The target was a PEP-CTERM protein-sorting domain-containing protein from Betaproteobacteria.

Target sequence: MRKIFAATALCAGLSLGSTAYASNNLTVDLGPVGANQTFSQVIQKSQGYFSDTWTFSVVEDIFSAGSVSNLSIKLPSLNLLNISNLSAQLYDGLGNMLYNLDLDPGSSADIKVGSGLFQVGTGYHFAISGFADGAAGGQYVFAVTTLPVPEPETYAMMLAGLGLIGAVARRRMKREG

Starting binder: DEREDMMALYGQFNLLVALVKSPNADSKAVERYMEAFRRKLEELREKYPDKEELFDFAEENFEELVEEFRRQQ

In silico complex, binder last:
Amino acid sequence: MRKIFAATALCAGLSLGSTAYASNNLTVDLGPVGANQTFSQVIQKSQGYFSDTWTFSVVEDIFSAGSVSNLSIKLPSLNLLNISNLSAQLYDGLGNMLYNLDLDPGSSADIKVGSGLFQVGTGYHFAISGFADGAAGGQYVFAVTTLPVPEPETYAMMLAGLGLIGAVARRRMKREG
Amino acid sequence: DEREDMMALYGQFNLLVALVKSPNADSKAVERYMEAFRRKLEELREKYPDKEELFDFAEENFEELVEEFRRQQ
């Protein structure tokens, strides 16, 4: 039941006579989420306003990073797929906003990013909205990764882990160059 | 706080790696995510000037990942 009723009620509460925007709102349940998981999915939208809900429960304390990206397609004479006014927020099971992805320093008109700590609980959701204004509507990709909550010493090890892949690539480039 | 910021950078880099490795990733979405990561890195540099070497190292590794992605296209 969790905030799905808001998105589901819009989809379910619209009559068959409301053909275009009634089918545009999506509710997806990711189910139980723990550490070290990655999810990515491309979502198609018919022309018009949409308000999608991605629900999940958290089964262990985690840290998560996520993004929503406008997958626009422009042809020489046609804006085929586009989302204007892309927006994303994260809520807990009580309806409190935990993070507004629109305000993250990494976010722009075409991509929303964010991250946060999650305690064990149910009823979490991302709210993703916008206006699909391309001739064929719009597309976005929703992507999330989850991590264990690190101890202070592991910050340095995690950031060193960022460097490991790049260091290997740099050594290969020098040998090949 | 610093813990949250470093976790955010690490998490977003892990997400980027997953997207770059995906055979079905849309290249425009990956490029946009790379720009979002670059903006986050610049913001953190300003907030934590005493960690310059760490962010320099992270940036070098990020740019090499970008080059690897573009080579695969």
């Amino acid at each position: 039941m969790r905030k799905i009723f808001a998105a589901t009620a819009l989809c379910a509460g619209l009559s068959l006579g409301s053909t275009a925007y009634a089918s545009n709102n999506l509710t997806v349940d990711l189910g139980p989420v723990g550490a070290n998981q990655t999810f990515s999915q491309v979502i198609q939208k018919s022309q018009g306003y949409f308000s999608d809900t991605w629900t999940f429960s958290v089964v262990e304390d985690i840290f998560s990073a996520g993004s929503v990206s406008n997958l626009s397609i422009k042809l020489p004479s046609l804006n085929l797929l586009n989302i204007s006014n892309l927006s994303a927020q994260l809520y807990d099971g009580l309806g409190n906003m935990l993070y507004n992805l629109d305000l993250d320093p990494g976010s722009s008109a075409d991509i929303k990013v964010g991250s946060g700590l999650f305690q064990v609980g149910t009823g979490y959701h991302f709210a993703i909205s916008g206006f699909a204004d391309g001739a064929a509507g719009g597309q976005y990709v929703f992507a999330v990764t989850t991590l264990p909550v690190p101890e202070p010493e592991t910050y340095a090890m995690m950031l060193a882990g960022l460097g490991l892949i790049g260091a290997v690539a740099r050594r290969r480039m020098k040998r090949e160059g | 706080d610093e813990r949250e910021d470093m976790m955010a950078l690490y998490g977003q880099f892990n997400l980027l790696v997953a997207l770059v490795k995906s055979p079905n990733a849309d290249s425009k979405a990956v490029e946009r995510y790379m720009e979002a990561f670059r903006r986050k890195l610049e913001e953190l540099r300003e907030k934590y000037p005493d960690k310059e070497e760490l962010f320099d190292f992270a940036e070098e590794n990020f740019e090499e990942l970008v080059e690897e992605f573009r080579r695969q296209q």

Every structure and binding outcome here was computed, and none was measured in an assay.

## R39E

With R39E, the binder was expected to bind less tightly. The substitution reversed a charge in its second helix, but neither version settled into a reliable position on the target, so contacts offered no explanation. We kept the starting design.

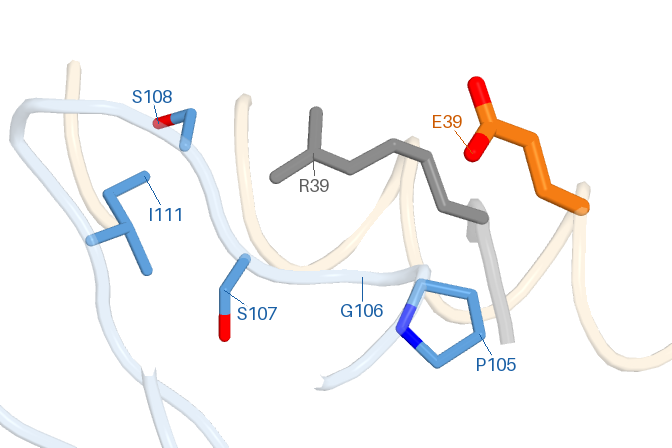
R39E near target P105, G106 and I111, with the old side chain gray, the new one orange and target residues blue. Each close-up shows one of several predicted models, with close polar atoms joined by dashes; the text goes by what most predictions agree on, which may be fewer bonds.

## R32K, A36V, E64A

Next came R32K, A36V and E64A, and predicted binding worsened. The first two sat in the binder's second helix, the other in its third. Again the placement was too uncertain to interpret, and the starting design stayed.

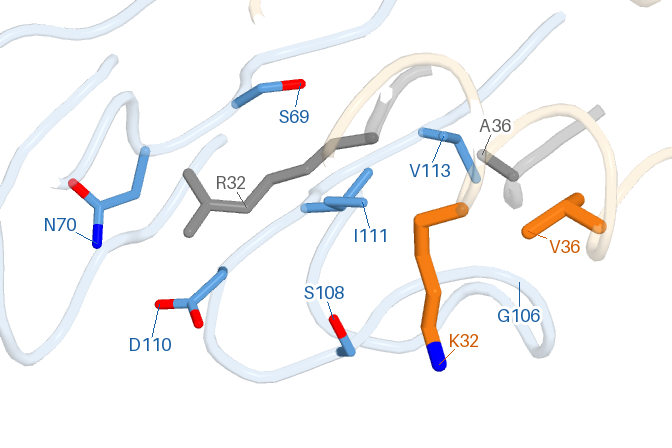
R32K and A36V near target S69, D110, I111 and V113.

## N14E, E43Q, Q72M

Versus the starting design, the mutant with N14E, E43Q and Q72M was predicted to bind better. With a substitution in each helix, the binder now docked convincingly: E14 lay against target L147, Q43 against P105, and M72 against M173. These partners were all nonpolar, suiting methionine and the carbon stems of glutamate and glutamine. We could not divide the credit, and all three went forward.

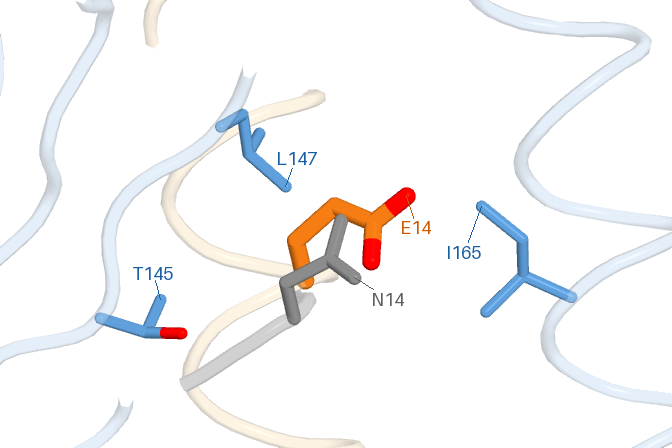
N14E beside target T145, L147 and I165.

## E2M

With E2M, the binder was expected to hold on less tightly. At the start of its first helix, E2 had hydrogen-bonded to target Y155, whereas methionine only grazed that tyrosine. Losing the carboxylate, a good partner for a hydroxyl, probably explained the decline, so E2 stayed.

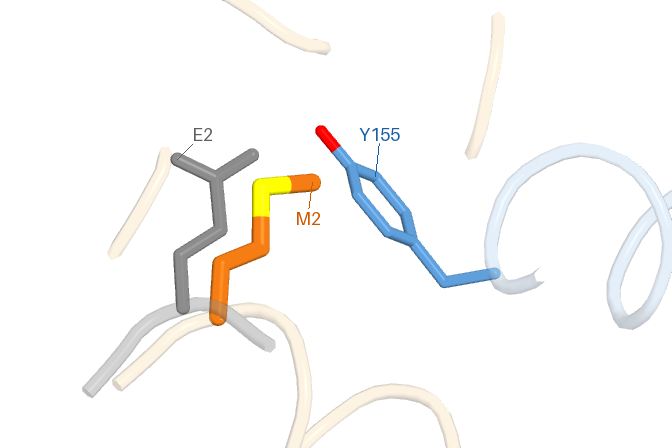
E2M beside target Y155.

## R3M, E4Q, G11A

For R3M, E4Q and G11A, all in the first helix, predicted binding improved. M3 rested on target P152 as arginine had, and Q4 brushed F63 and L117, where glutamate had made no lasting contact. G11 had only skimmed the target, but alanine pressed against F63, as binder A8 now did too. Binder M7 lost target L117, and binder N61 lost G163.

An added methyl group could both meet the aromatic ring and steady the helix, though G11A was not tested alone. This became the best design so far.

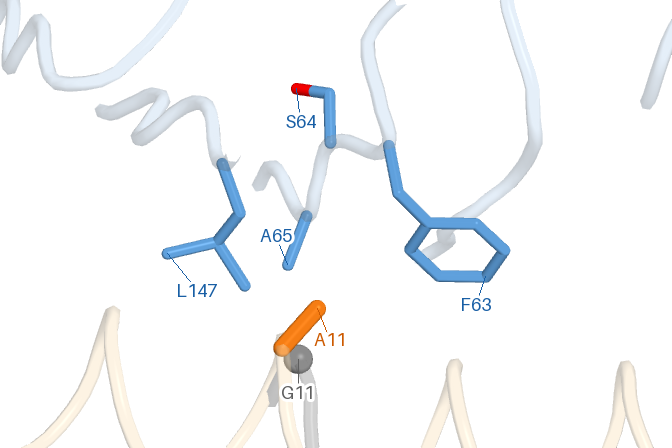
G11A among target F63, A65 and L147.

## F13A, K40L, F69W

Versus the best design so far, F13A, K40L and F69W together were predicted to bind about equally well. Binder F13 had covered target L162 and G166, while alanine hardly reached L162. K40L gave up a salt bridge to target D104. The larger W69, however, made fuller contact with target M173, and binder L54 and N61 gained contacts along the same target helix. Gains may have offset losses, and we kept none of the substitutions.

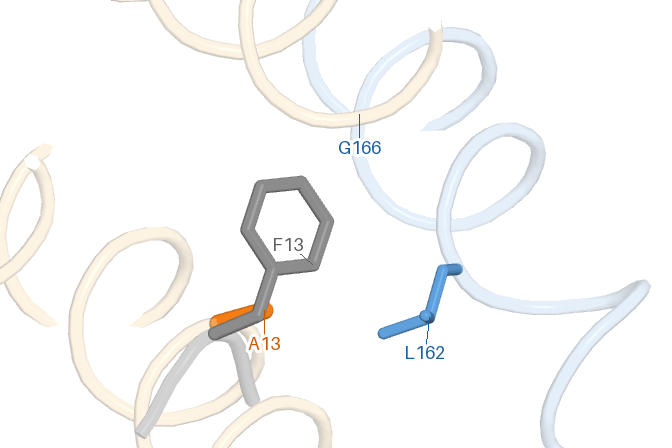
F13A beside target L162 and G166.

## L15I, L54Q, E68L

With L15I, L54Q and E68L, the binder was expected to bind far less tightly, and it no longer had a dependable docked position. Binder L15 had nestled on the target's strands among A65, G66, A143, V144 and T145. In the third helix, L54 had met target L159, and E68 had met M173 and K174.

Isoleucine branches nearer the backbone and may have fitted that patch poorly, but any of the substitutions could have done the damage. All were dropped.

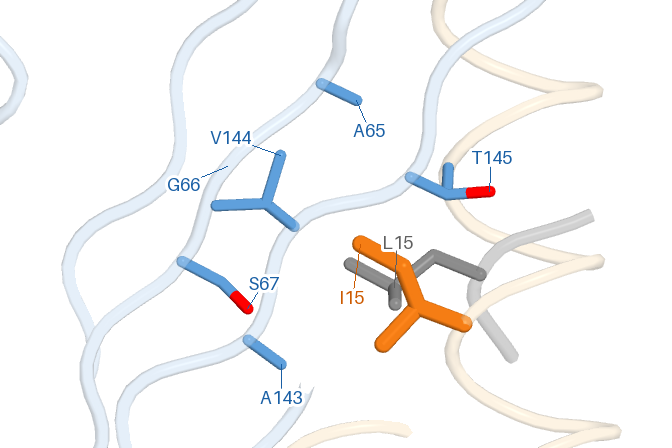
L15I among target A65, G66, A143, V144 and T145.

## Q12I

For Q12I alone, predicted binding worsened. Binder Q12 had lightly touched target A65, D104 and the stretch from V113 to S115, and isoleucine retained only a glancing contact with A65. Although binder Q4 gained target L117, A8, Y10 and F13 in the same helix each lost packing. A flexible, polar side chain seemed better suited to this partly polar surface, and Q12 stayed.

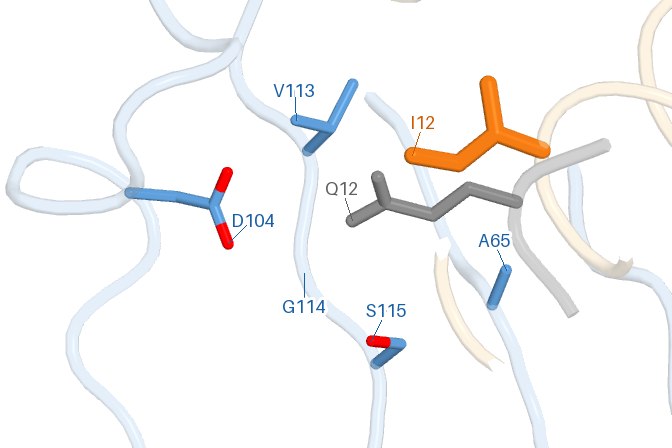
Q12I near target A65, D104, V113 and S115.

## L54T

Versus the best design so far, L54T was predicted to bind about as well. The shorter threonine scarcely reached target L159, and binder F13 lost L162. Close packing at position 54 therefore appeared dispensable, but with nothing gained, we kept leucine.

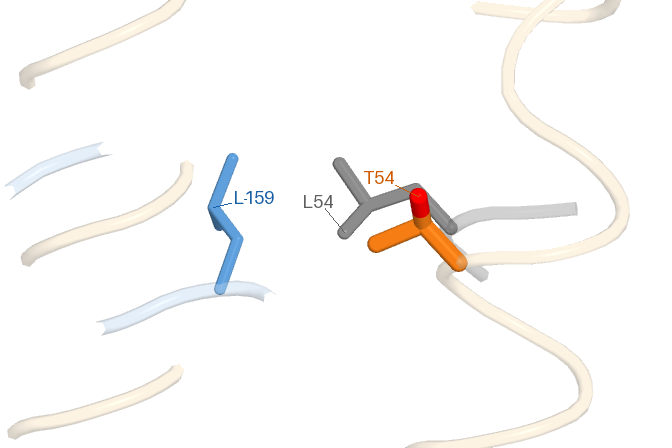
L54T beside target L159.

## E14L, A36G, E68I

With E14L, A36G and E68I, the binder was expected to bind more weakly. L14 kept glutamate's contact with target L147 but not with I165. Binder A36 had sat against target G106, I111 and V113, whereas glycine merely skimmed P105 and G106. I68 lost hold of target M173 and K174. Thinner contact in every helix plausibly accounted for the result, and the mutant was set aside.

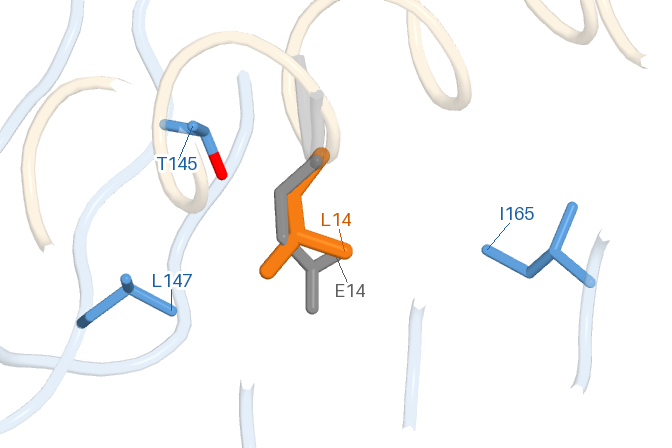
E14L beside target T145, L147 and I165.

## Y10M, L15M, E68D

Then came Y10M, L15M and E68D, and predicted binding declined. M10 retained target L147 and M158 but lost the tyrosine ring's reach to G161, L162 and I165. M15 preserved leucine's contacts and added target S67, while the shorter D68 kept M173 but lost K174. Binder E14 gained target T145, and A36 lost V113. Reduced coverage of the target helix was a possible cause, though not an isolated one. Nothing went forward.

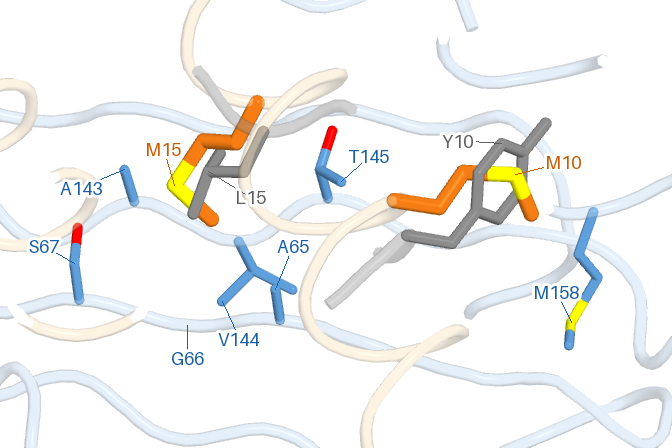
L15M and Y10M with target A65, S67, A143, T145 and M158.

## A8P, E14A

Versus the best design so far, A8P with E14A was predicted to bind far worse, with no reliable placement remaining. Binder A8 had leaned on target F63, and E14 on L147 and I165. Proline could have kinked the first helix, while alanine removed most of the side chain at position 14. We could not separate these effects and discarded both.

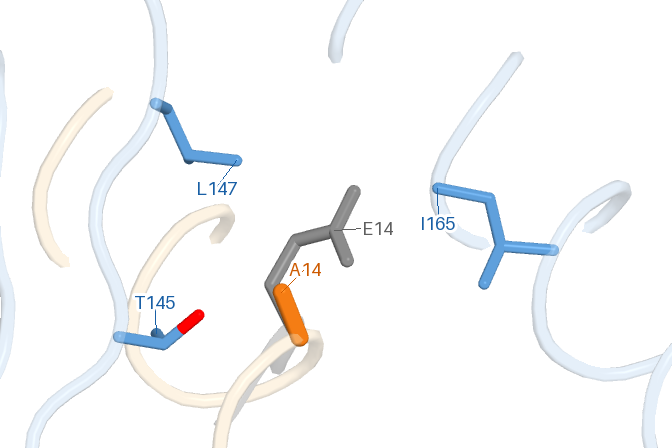
E14A near target T145, L147 and I165.

## A36V

With A36V alone, the binder was expected to bind far more tightly. Valine kept alanine's contacts with target G106 and V113, though not I111. Binder R32 gained a hydrogen bond to target S69, A11 gained L147, and N61 regained G163, while Y10, E14 and R39 each lost a contact.

That exchange did not obviously explain so large a gain; perhaps the extra nonpolar bulk seated the second helix better. A36V had earlier appeared in an unfavorable mutant, with different companions and in a poorly docked binder, so that result had been a poor guide to its value here. We carried it forward.

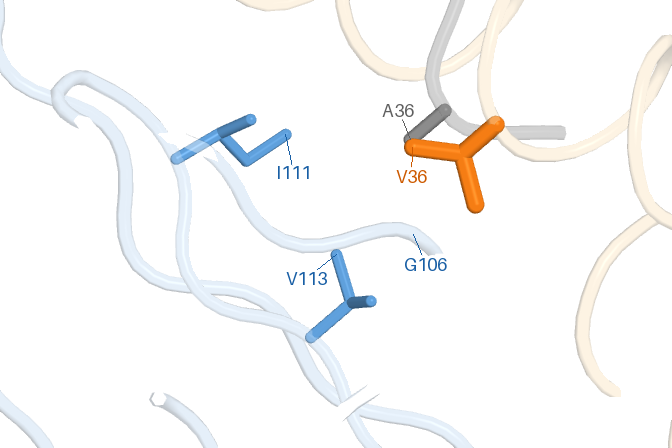
A36V beside target G106, I111 and V113.

## A8H, Q12N, R32Y

For A8H, Q12N and R32Y, predicted binding worsened sharply. H8 kept target F63 and added a hydrogen bond to S115, and N12 touched the target as lightly as glutamine had. But binder R32 had formed a salt bridge to target D110 and hydrogen bonds to S69 and the N70 backbone, and tyrosine kept only the packing against I111. Binder M6, A11 and L54 also lost contacts, while F57 gained one.

The loss of arginine's polar network was the likeliest cause, although it was not isolated. We kept the previous design.

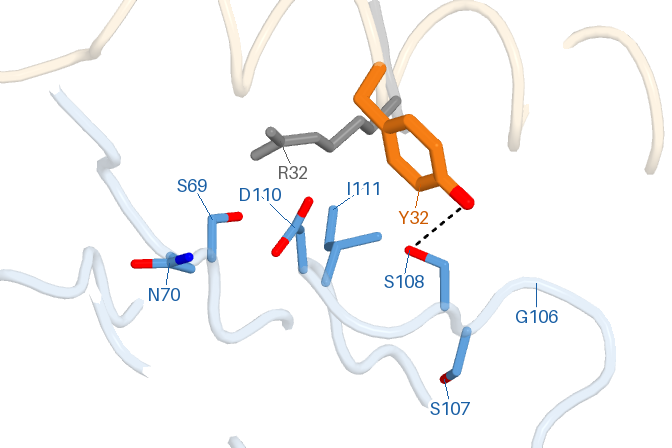
R32Y near target S69, N70, D110 and I111.

## Y10W, E60D

Versus the best design so far, Y10W with E60D was predicted to bind similarly. W10 still covered target L147 and M158, but not L162. In the third helix, D60 traded glutamate's salt bridge with target R171 for packing against R172, and binder N61 and E68 each lost a contact. Either aromatic ring seemed acceptable at position 10, but neither substitution was adopted.

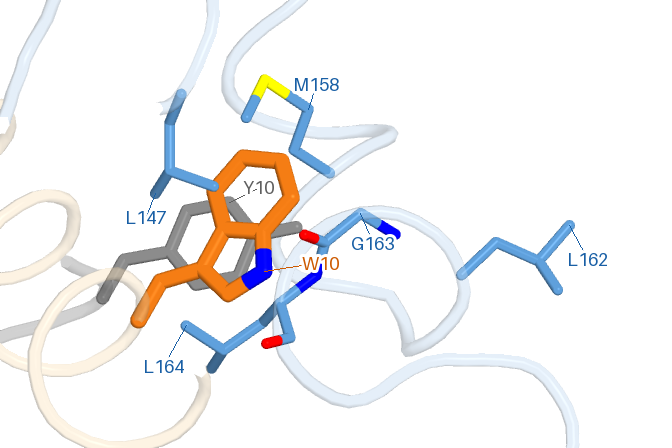
Y10W beside target L147, M158 and L162.

## A8S, K28Q

With A8S and K28Q, the binder was expected to bind more tightly. S8 kept the contact with target F63 and added a hydrogen bond to S115. In the second helix, Q28 preserved lysine's bond to the target S72 backbone, added one to its side chain, and rested against L71. Binder N61 and E68 each lost a contact.

The added hydrogen bonds plausibly helped, but neither substitution was tested alone, and histidine had also bonded to S115 in a far poorer mutant. Both were kept.

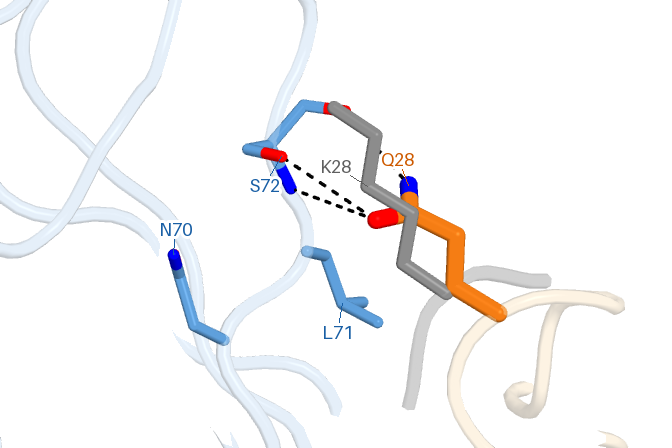
K28Q beside target N70, L71 and S72.

## What the predictions favored

That mutant was the best overall, carrying R3M, E4Q, A8S, G11A, N14E, K28Q, A36V, E43Q and Q72M. It was predicted to bind far better than the start, with a confidently modelled interface.

Final binder: DEMQDMMSLYAQFELLVALVKSPNADSQAVERYMEVFRRKLEQLREKYPDKEELFDFAEENFEELVEEFRRMQ

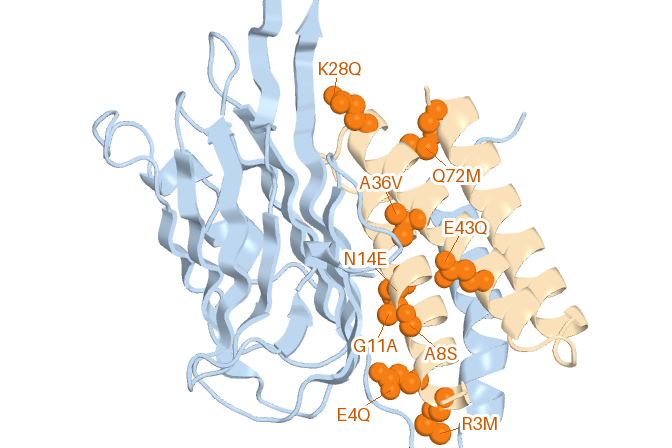
The final complex, with the target pale blue, the binder pale orange and side chains that differ from the start as orange spheres.

The predictions favored a largely nonpolar first helix spanning the target's strands and helix: methionines at binder positions 6 and 7, an aromatic ring at 10, a small alanine at 11, and leucine at 15 against target A65 and A143. In the second helix, they favored valine at 36 against target G106 and V113. In the third, M72 supplied a nonpolar partner for target M173, while position 54 tolerated a smaller residue.

Around that packing, they favored well-matched polar groups: binder E2 for target Y155, S8 for S115, Q28 for S72, and R32 for D110, S69 and N70.

The clearest things to avoid were methionine at 2 and isoleucine at 12, each unfavorable alone. Proline at 8, isoleucine at 15, tyrosine at 32, glycine at 36 and replacements of E14 or E68 also warranted caution, although each appeared only alongside other substitutions.